Side-chain changes in a minibinder against a bacterial DUF5615 domain-containing protein

The site on this bacterial DUF5615 domain-containing protein posed a problem of mixed chemistry. Leucine and valine side chains lay along a helix among glutamates, next to a loop carrying serine and lysine and a strand carrying tyrosine. A partner had to cover nonpolar surface while leaving the neighboring polar groups either paired or exposed to water. The binder was a helical protein of 80 residues.

Target sequence: MAKIKFHLDENITLAIGNGLRRRGIDVTTTPEQGMIGQSDEQQLAFSLSQERVIFTQDTDFLRLHHAGLSHAGIVYCPQTSKSIGEILQGLVLIWEVLNAEEMNNHLEYL

Starting binder sequence: SPERDARIREQVRPLAFHAMLVLFFENLARRTGFPEPAVESLRRLKARLIEPIRQFARYSSAVGHEEARRAALEILRAVQ

In silico complex, binder last:
């Protein structure tokens, strides 16, 4: 089955993206896509169109999920709950264990 | 065959690594407290790892690869 591809929300540190890429994980970021300033709905729609799981620390994506908007998956980590290294290892674990299909319309907490 | 034995041996490291990550996060959850949805997510991820490790242990036993069988059982013991 297909491996998860990630999209990192605009507030996610570059170190996380770089760490994922070093492990061969396919990652895009909001700044690289020229999407800074777009609404969370637009970012979620982009991630869906690319079949990417969005990683975020913004609770607005939880609101959108619970409102029933379709997406290719959301991983949410509360702010200040984990170090950069802990976040990276959590995303690696999710990537290793779950496939892309399983993430459709699914919300995973770190 | 030597090629098959090498492939079996190579499968042990990924399983051990996944188990190590689960144990790491279980310890972190205990020390810092995770919100319930995060505890539930970790539980589901752990459950997804257990059966593949069991299947690998059974396969290793069936083909007579004792080193891999013992390693798989040790991993299971550590995560269960």
């Amino acid at each position: 089955m297909a491996k998860i591809k990630f999209h990192l929300d605009e507030n996610i540190t570059l170190a996380i993206g770089n760490g994922l890429r070093r492990r061969g994980i396919d990652v895009t970021t909001t700044p690289e896509q020229g999407m800074i300033g777009q609404s969370d709905e637009q970012q979620l729609a982009f991630s869906l169109s690319q079949e990417r799981v969005i990683f975020t620390q913004d609770t607005d994506f939880l609101r959108l999920h619970h409102a029933g908007l379709s997406h290719a998956g959301i991983v949410y980590c509360p702010q200040t709950s984990k170090s950069i290294g802990e976040i990276l290892q959590g995303l690696v674990l999710i990537w290793e264990v779950l496939n892309a299909e399983e993430m459709n319309n699914h919300l995973e907490y770190l | 065959s030597p090629e098959r034995d090498a492939r079996i041996r190579e499968q042990v490291r990924p399983l051990a690594f996944h188990a190590m990550l689960v144990l790491f996060f279980e310890n972190l959850a205990r020390r810092t407290g995770f919100p319930e949805p995060a505890v539930e997510s970790l539980r589901r991820l752990k459950a997804r790892l257990i059966e593949p490790i069991r299947q690998f242990a059974r396969y290793s036993s069936a083909v007579g690869h004792e080193e891999a069988r013992r390693a798989a059982l040790e991993i299971l013991r550590a995560v269960q």

Nothing was measured at the bench; all structures and effects on binding were computed predictions. Each trial made a change in the parent sequence, meaning the best design up to that point, and was compared with it.

In trial 1, the F34I variant was predicted to bind about as well as the parent sequence. Binder Phe34, in the loop after helix 1, had rested against target Lys82, whereas isoleucine found no lasting partner. Elsewhere, binder His18 and Phe25 picked up target Leu93, binder Ala38 met target Tyr109, and binder Leu28 left target Glu86. These shifts may have offset one another. Phe34 was retained.

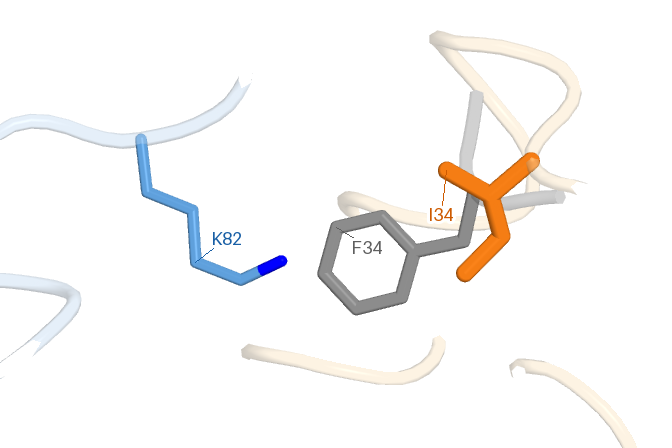
F34I beside target Lys82, with the old side chain in gray, the new one in orange and the target in blue. These views use one predicted model apiece and draw its polar contacts as dashes; the description keeps to bonds found in a majority of the models.

In trial 2, R44L conferred greatly diminished predicted binding relative to the parent sequence. Arg44, on binder helix 2, had formed a salt bridge with Glu108 on the target strand. With leucine there, the binder could not be placed reliably. A nonpolar side chain was probably a poor neighbor for the carboxylate, and the change was dropped.

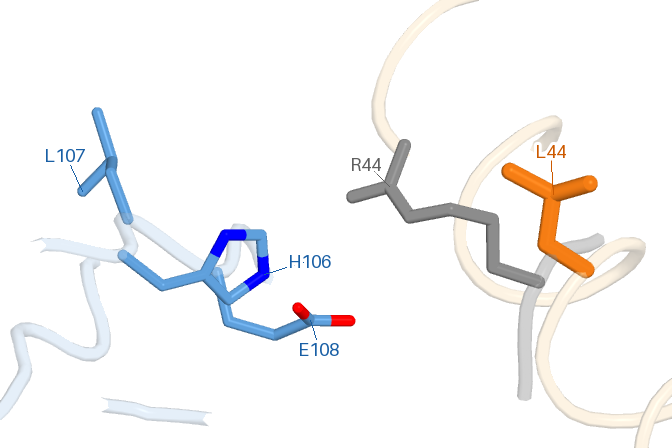
R44L laid onto the parent's pose, with target His106, Leu107 and Glu108.

In trial 3, T32R left the modelled hold on the target much tighter. Thr32, on binder helix 1, had made no persistent contact. Arginine formed a hydrogen bond to the backbone of target Ser81 and a salt bridge with target Glu86. Its length and positive charge apparently engaged polar groups beyond the reach of threonine. The T32R variant became the parent sequence.

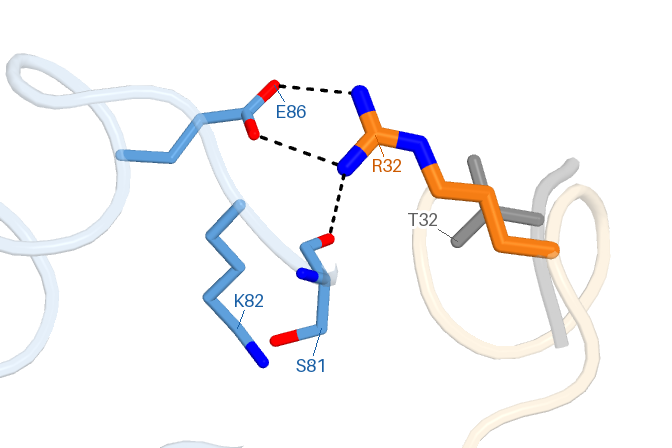
T32R with target Ser81, Lys82 and Glu86.

In trial 4, engineering F25Q into the binder was expected to make it a looser partner. Phe25, on binder helix 1, had lain against target Gln89 and Gly90, while glutamine only grazed these and nearby residues. Binder Phe24 gained contact with target Gln89, and binder Arg48 lost target Leu98. Glycine leaves a shallow opening on a helix surface, which a polar amide probably covered less favorably. Phe25 stayed.

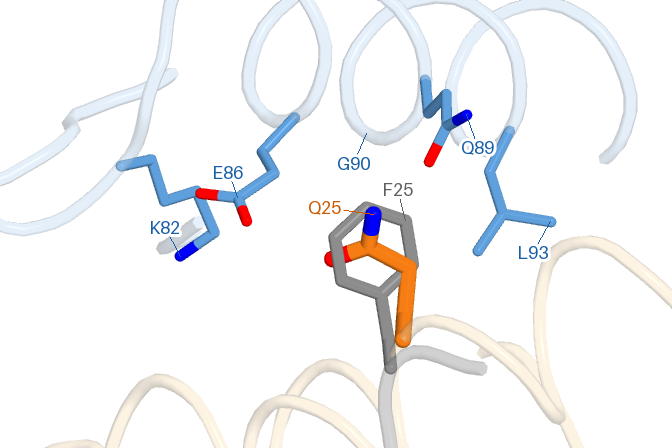
F25Q with target Lys82, Glu86, Gln89, Gly90 and Leu93.

In trial 5, the R44W variant was predicted to bind far less tightly than the parent sequence. Tryptophan could not reproduce the ion pair between binder Arg44 and target Glu108, and no dependable arrangement of the complex emerged. Together with the leucine result, this suggested that the position suited neither aliphatic nor aromatic hydrophobic groups. Arginine was kept.

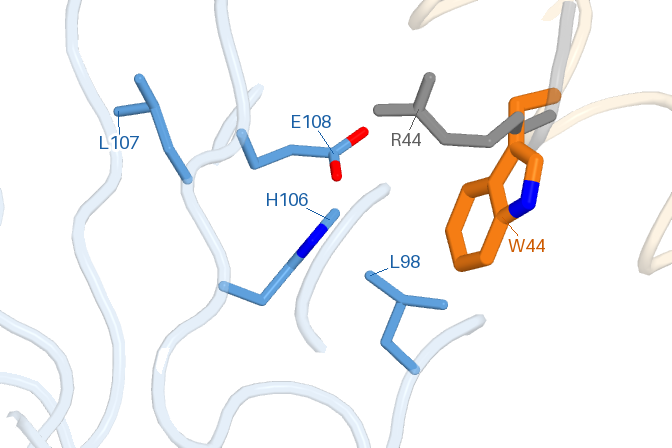
R44W laid onto the parent's pose, with target Leu98, His106, Leu107 and Glu108.

In trial 6, L28Y conferred sharply diminished computed binding. Leu28, on binder helix 1, had leaned on target Glu86. The variant sat on the target in a different way, and its tyrosine had no stable contact. The larger, more rigid ring may not have fitted the original arrangement, and the change was discarded.

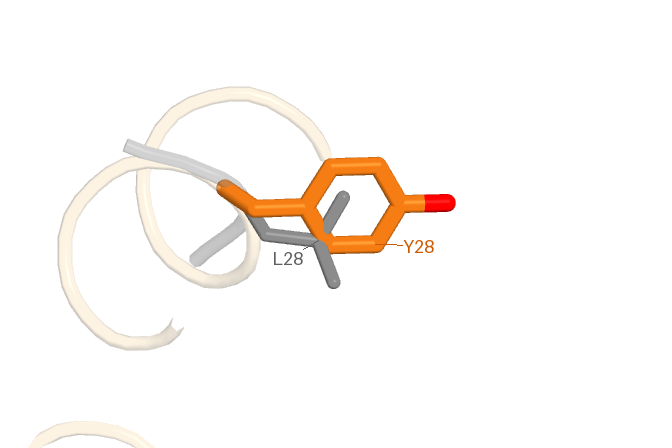
L28Y with the old binder laid onto the new pose and no target residue close enough to draw.

In trial 7, P14R left the predicted hold tighter than that of the parent sequence. Pro14, on binder helix 1, had no regular partner, and arginine just reached target Glu96. Binder Phe17 and Ala38 gained contacts with target Val92 and Tyr109, respectively. However, binder Phe24 left target Glu86, binder Arg44 lost its bridge to target Glu108, and binder Arg48 lost its hydrogen bond to the backbone of target Val97.

Removing a helical proline and adding positive charge near a glutamate could both have helped, but the trial did not separate them. It also suggested that the bridge alone did not explain the sensitivity of position 44. P14R/T32R was carried forward.

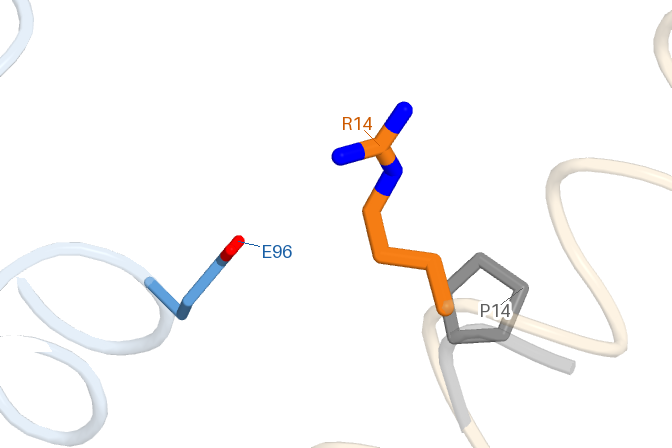
P14R with target Glu96.

In trial 8, introducing P37V was expected to make the binder a much looser partner. Pro37, early in binder helix 2, had sat against target Tyr109, and the variant had no trustworthy bound position. Valine branches next to the backbone and may have disturbed the start of the helix or its approach to the tyrosine. The change was not kept.

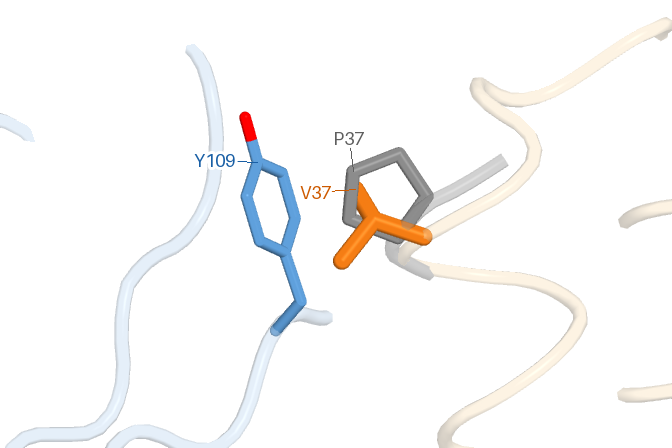
P37V laid onto the parent's pose, with target Tyr109.

In trial 9, the L45V variant was predicted to bind far more weakly than the parent sequence. Leu45, on binder helix 2, had nestled among target Leu93, Val97 and Leu98. With valine, the placement of the binder became uncertain. Although also nonpolar, valine is shorter and less favorable in a helix, so it probably could not fill this hydrophobic patch. Leu45 remained.

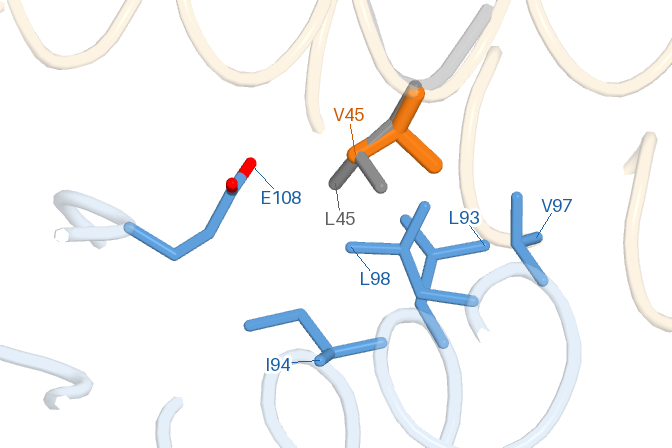
L45V laid onto the parent's pose, with target Leu93, Ile94, Val97, Leu98 and Glu108.

In trial 10, H18A conferred improved predicted binding over the parent sequence. His18, on binder helix 1, had lain against target Glu96 and formed a hydrogen bond to it, whereas alanine only skimmed target Leu93 and Glu96. Binder Leu45 gained target Ile94, binder Leu49 lost target Val97, and binder Arg14 approached the similarly charged target Lys3. The smaller residue may have let the helices settle better, but the contacts did not clearly explain the gain. P14R/H18A/T32R became the parent sequence.

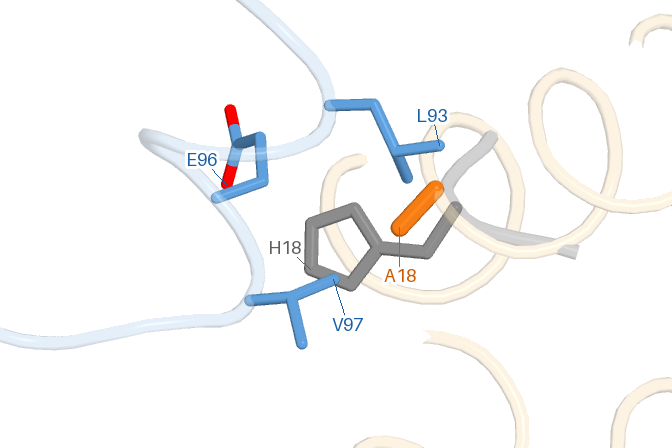
H18A with target Leu93, Glu96 and Val97.

In trial 11, A16S left the modelled hold essentially as it was. Neither alanine nor serine engaged the target from this position on binder helix 1, although binder Arg48 regained target Leu98. An added hydroxyl off the interface seemed to matter little, and Ala16 was retained.

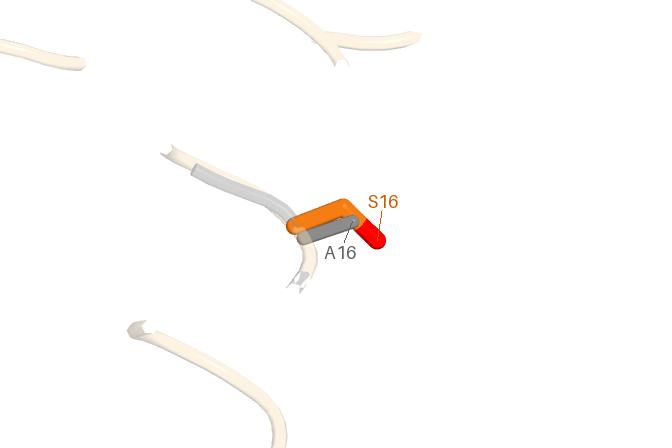
A16S, with no target residue close enough to draw.

In trial 12, building in P37M was expected to leave the binder an equivalent partner. Methionine met target Tyr109, as binder Pro37 had. The proline ring therefore appeared dispensable, and a flexible, unbranched chain may have been accommodated where valine was not. The parent sequence was unchanged.

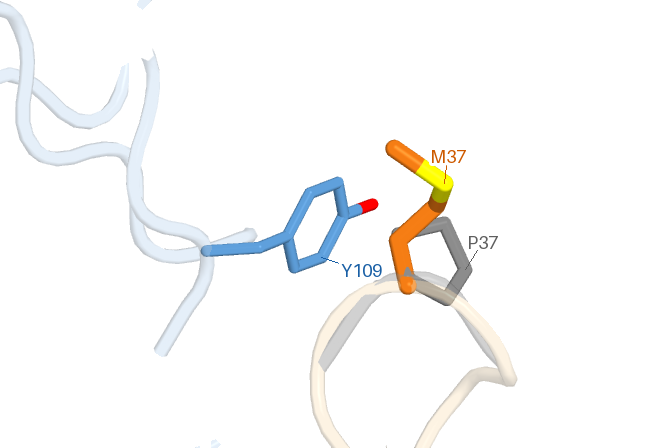
P37M with target Tyr109.

In trial 13, A38V conferred severely diminished computed binding. Ala38, on binder helix 2, had placed its small side chain against target Tyr109, and the valine variant gave no reliable complex. The extra methyl groups probably crowded a close fit, either against the target or within the binder. Alanine was kept.

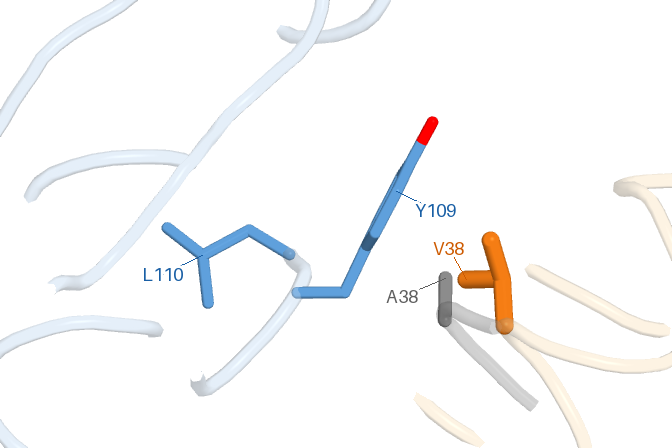
A38V laid onto the parent's pose, with target Tyr109 and Leu110.

In trial 14, R48K left the predicted hold about the same. Arg48, on binder helix 2, had touched target Val97 and Glu102 and formed a salt bridge with the latter. Lysine kept that bridge and lay against target Leu98, while binder Leu45 lost target Ile94. Either positive side chain appeared adequate, and Arg48 stayed.

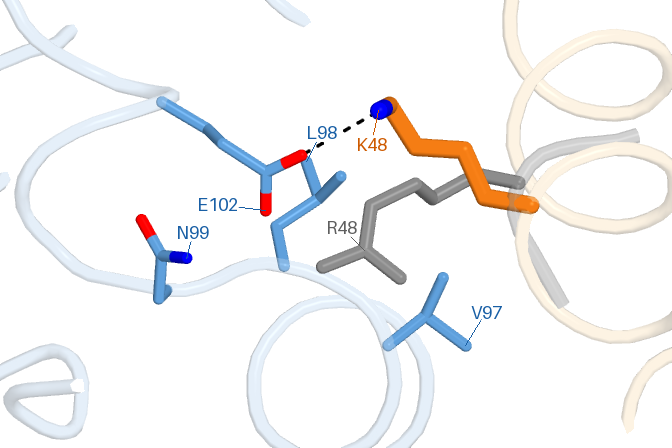
R48K with target Val97, Leu98, Asn99 and Glu102.

In trial 15, introducing F25H was expected to make the binder a far looser partner. Histidine preserved the contact of binder Phe25 with target Gln89 but not that with Gly90. Binder Leu21 and Leu49 gained target Val92 and Val97, respectively, and binder Leu45 lost target Ile94. As with glutamine, polarity seemed the likely liability, and a ring did not compensate for it. The change was dropped.

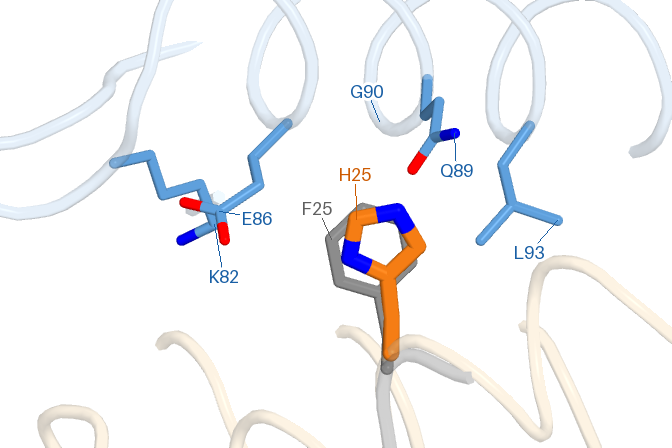
F25H with target Lys82, Glu86, Gln89, Gly90 and Leu93.

In trial 16, the F17G variant was predicted to bind about as tightly as the parent sequence. Phe17, on binder helix 1, had covered target Val92, a contact that glycine lost. Binder Leu21, a helical turn away, took up Val92 and may have compensated. Phe17 was retained.

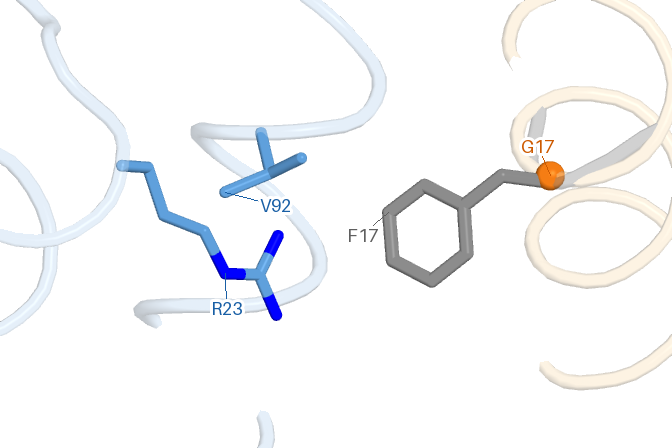
F17G with target Arg23 and Val92.

In trial 17, F25M conferred no appreciable change in computed binding. Where binder Phe25 had pressed on target Gln89 and Gly90, methionine lightly brushed these along with Glu86 and Leu93. Binder Phe17, Leu21 and Ala38 gained target Glu96, Val92 and Leu110, respectively, while binder Pro35, Ala38 and Ser41 lost their packing against target Tyr109. Glutamine had made similarly light contact yet fared worse, which pointed to nonpolar character as the useful property. Phe25 remained.

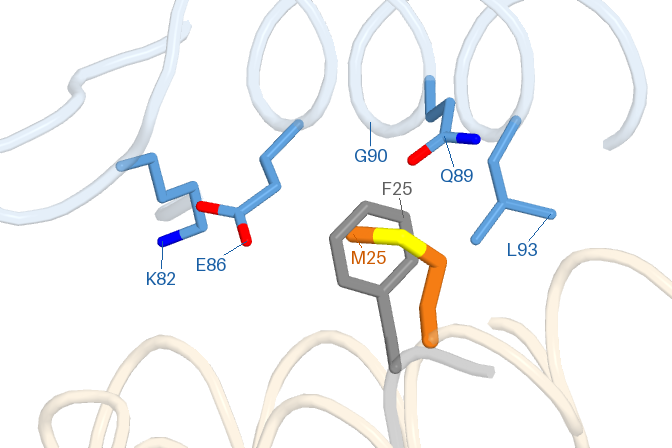
F25M with target Lys82, Glu86, Gln89, Gly90 and Leu93.

In trial 18, R32K left the modelled hold much as it was. Like binder Arg32, lysine formed both the hydrogen bond to the backbone of target Ser81 and the salt bridge with target Glu86, although binder Leu45 lost target Ile94. A long, positively charged side chain thus seemed sufficient. Arginine was kept.

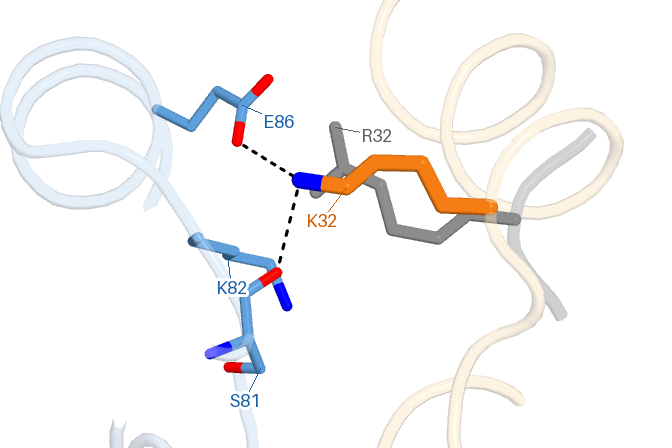
R32K with target Ser81, Lys82 and Glu86.

In trial 19, engineering A68G into the binder was expected to leave it an unchanged partner. Position 68 lay on binder helix 3, where neither residue made sustained contact with the target. Glycine generally destabilizes helices, but no such cost was evident in the predicted binding. The change was not adopted.

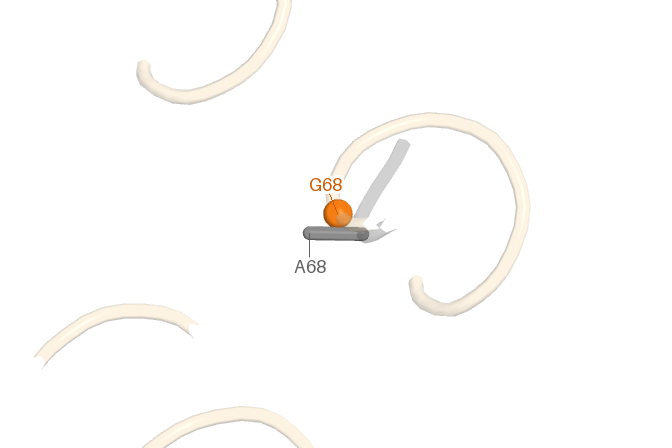
A68G, with no target residue close enough to draw.

The best design overall was P14R/H18A/T32R, which was predicted to bind far better than the starting binder. Its interface was modelled with confidence and included a salt bridge between binder Arg14 and target Glu96.

Final binder sequence: SPERDARIREQVRRLAFAAMLVLFFENLARRRGFPEPAVESLRRLKARLIEPIRQFARYSSAVGHEEARRAALEILRAVQ

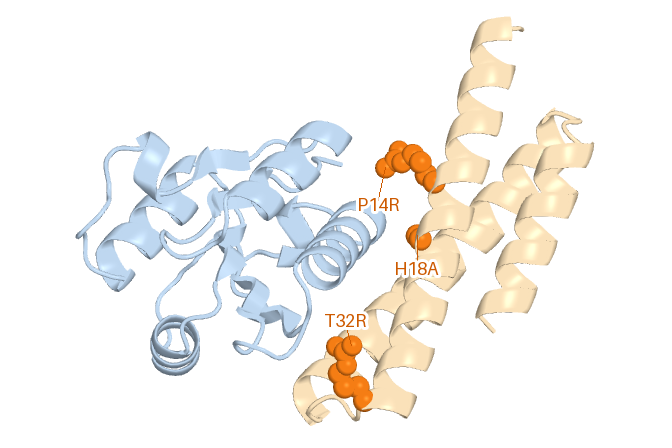
The whole final complex, with the target in pale blue, the binder in pale orange and the side chains changed by P14R/H18A/T32R as orange spheres.

Taken together, the predictions favored a nonpolar center flanked by positive charges. Binder Leu45 sat among target Leu93, Ile94, Val97 and Leu98, and binder position 25 favored phenylalanine or methionine over target Gln89 and Gly90. Binder Leu21 and Val22 also covered target Leu93, though neither was varied. Around this center, arginine or lysine served at binder position 32, facing target Ser81 and Glu86, and at position 48, facing target Glu102. Near target Glu96, arginine was preferred to proline at binder position 14, and alanine to histidine at 18. Target Tyr109 was suited by proline or methionine at binder position 37 and a small alanine at 38, while binder Ser41, also unvaried, supplied hydrogen bonds to the same strand.

In the binder, the predictions disfavored polar side chains at position 25, a bulky tyrosine at 28, hydrophobic replacements for Arg44, and β-branched valine at 37, 38 or 45. They were largely indifferent to the changes tried at positions 16, 17, 34 and 68.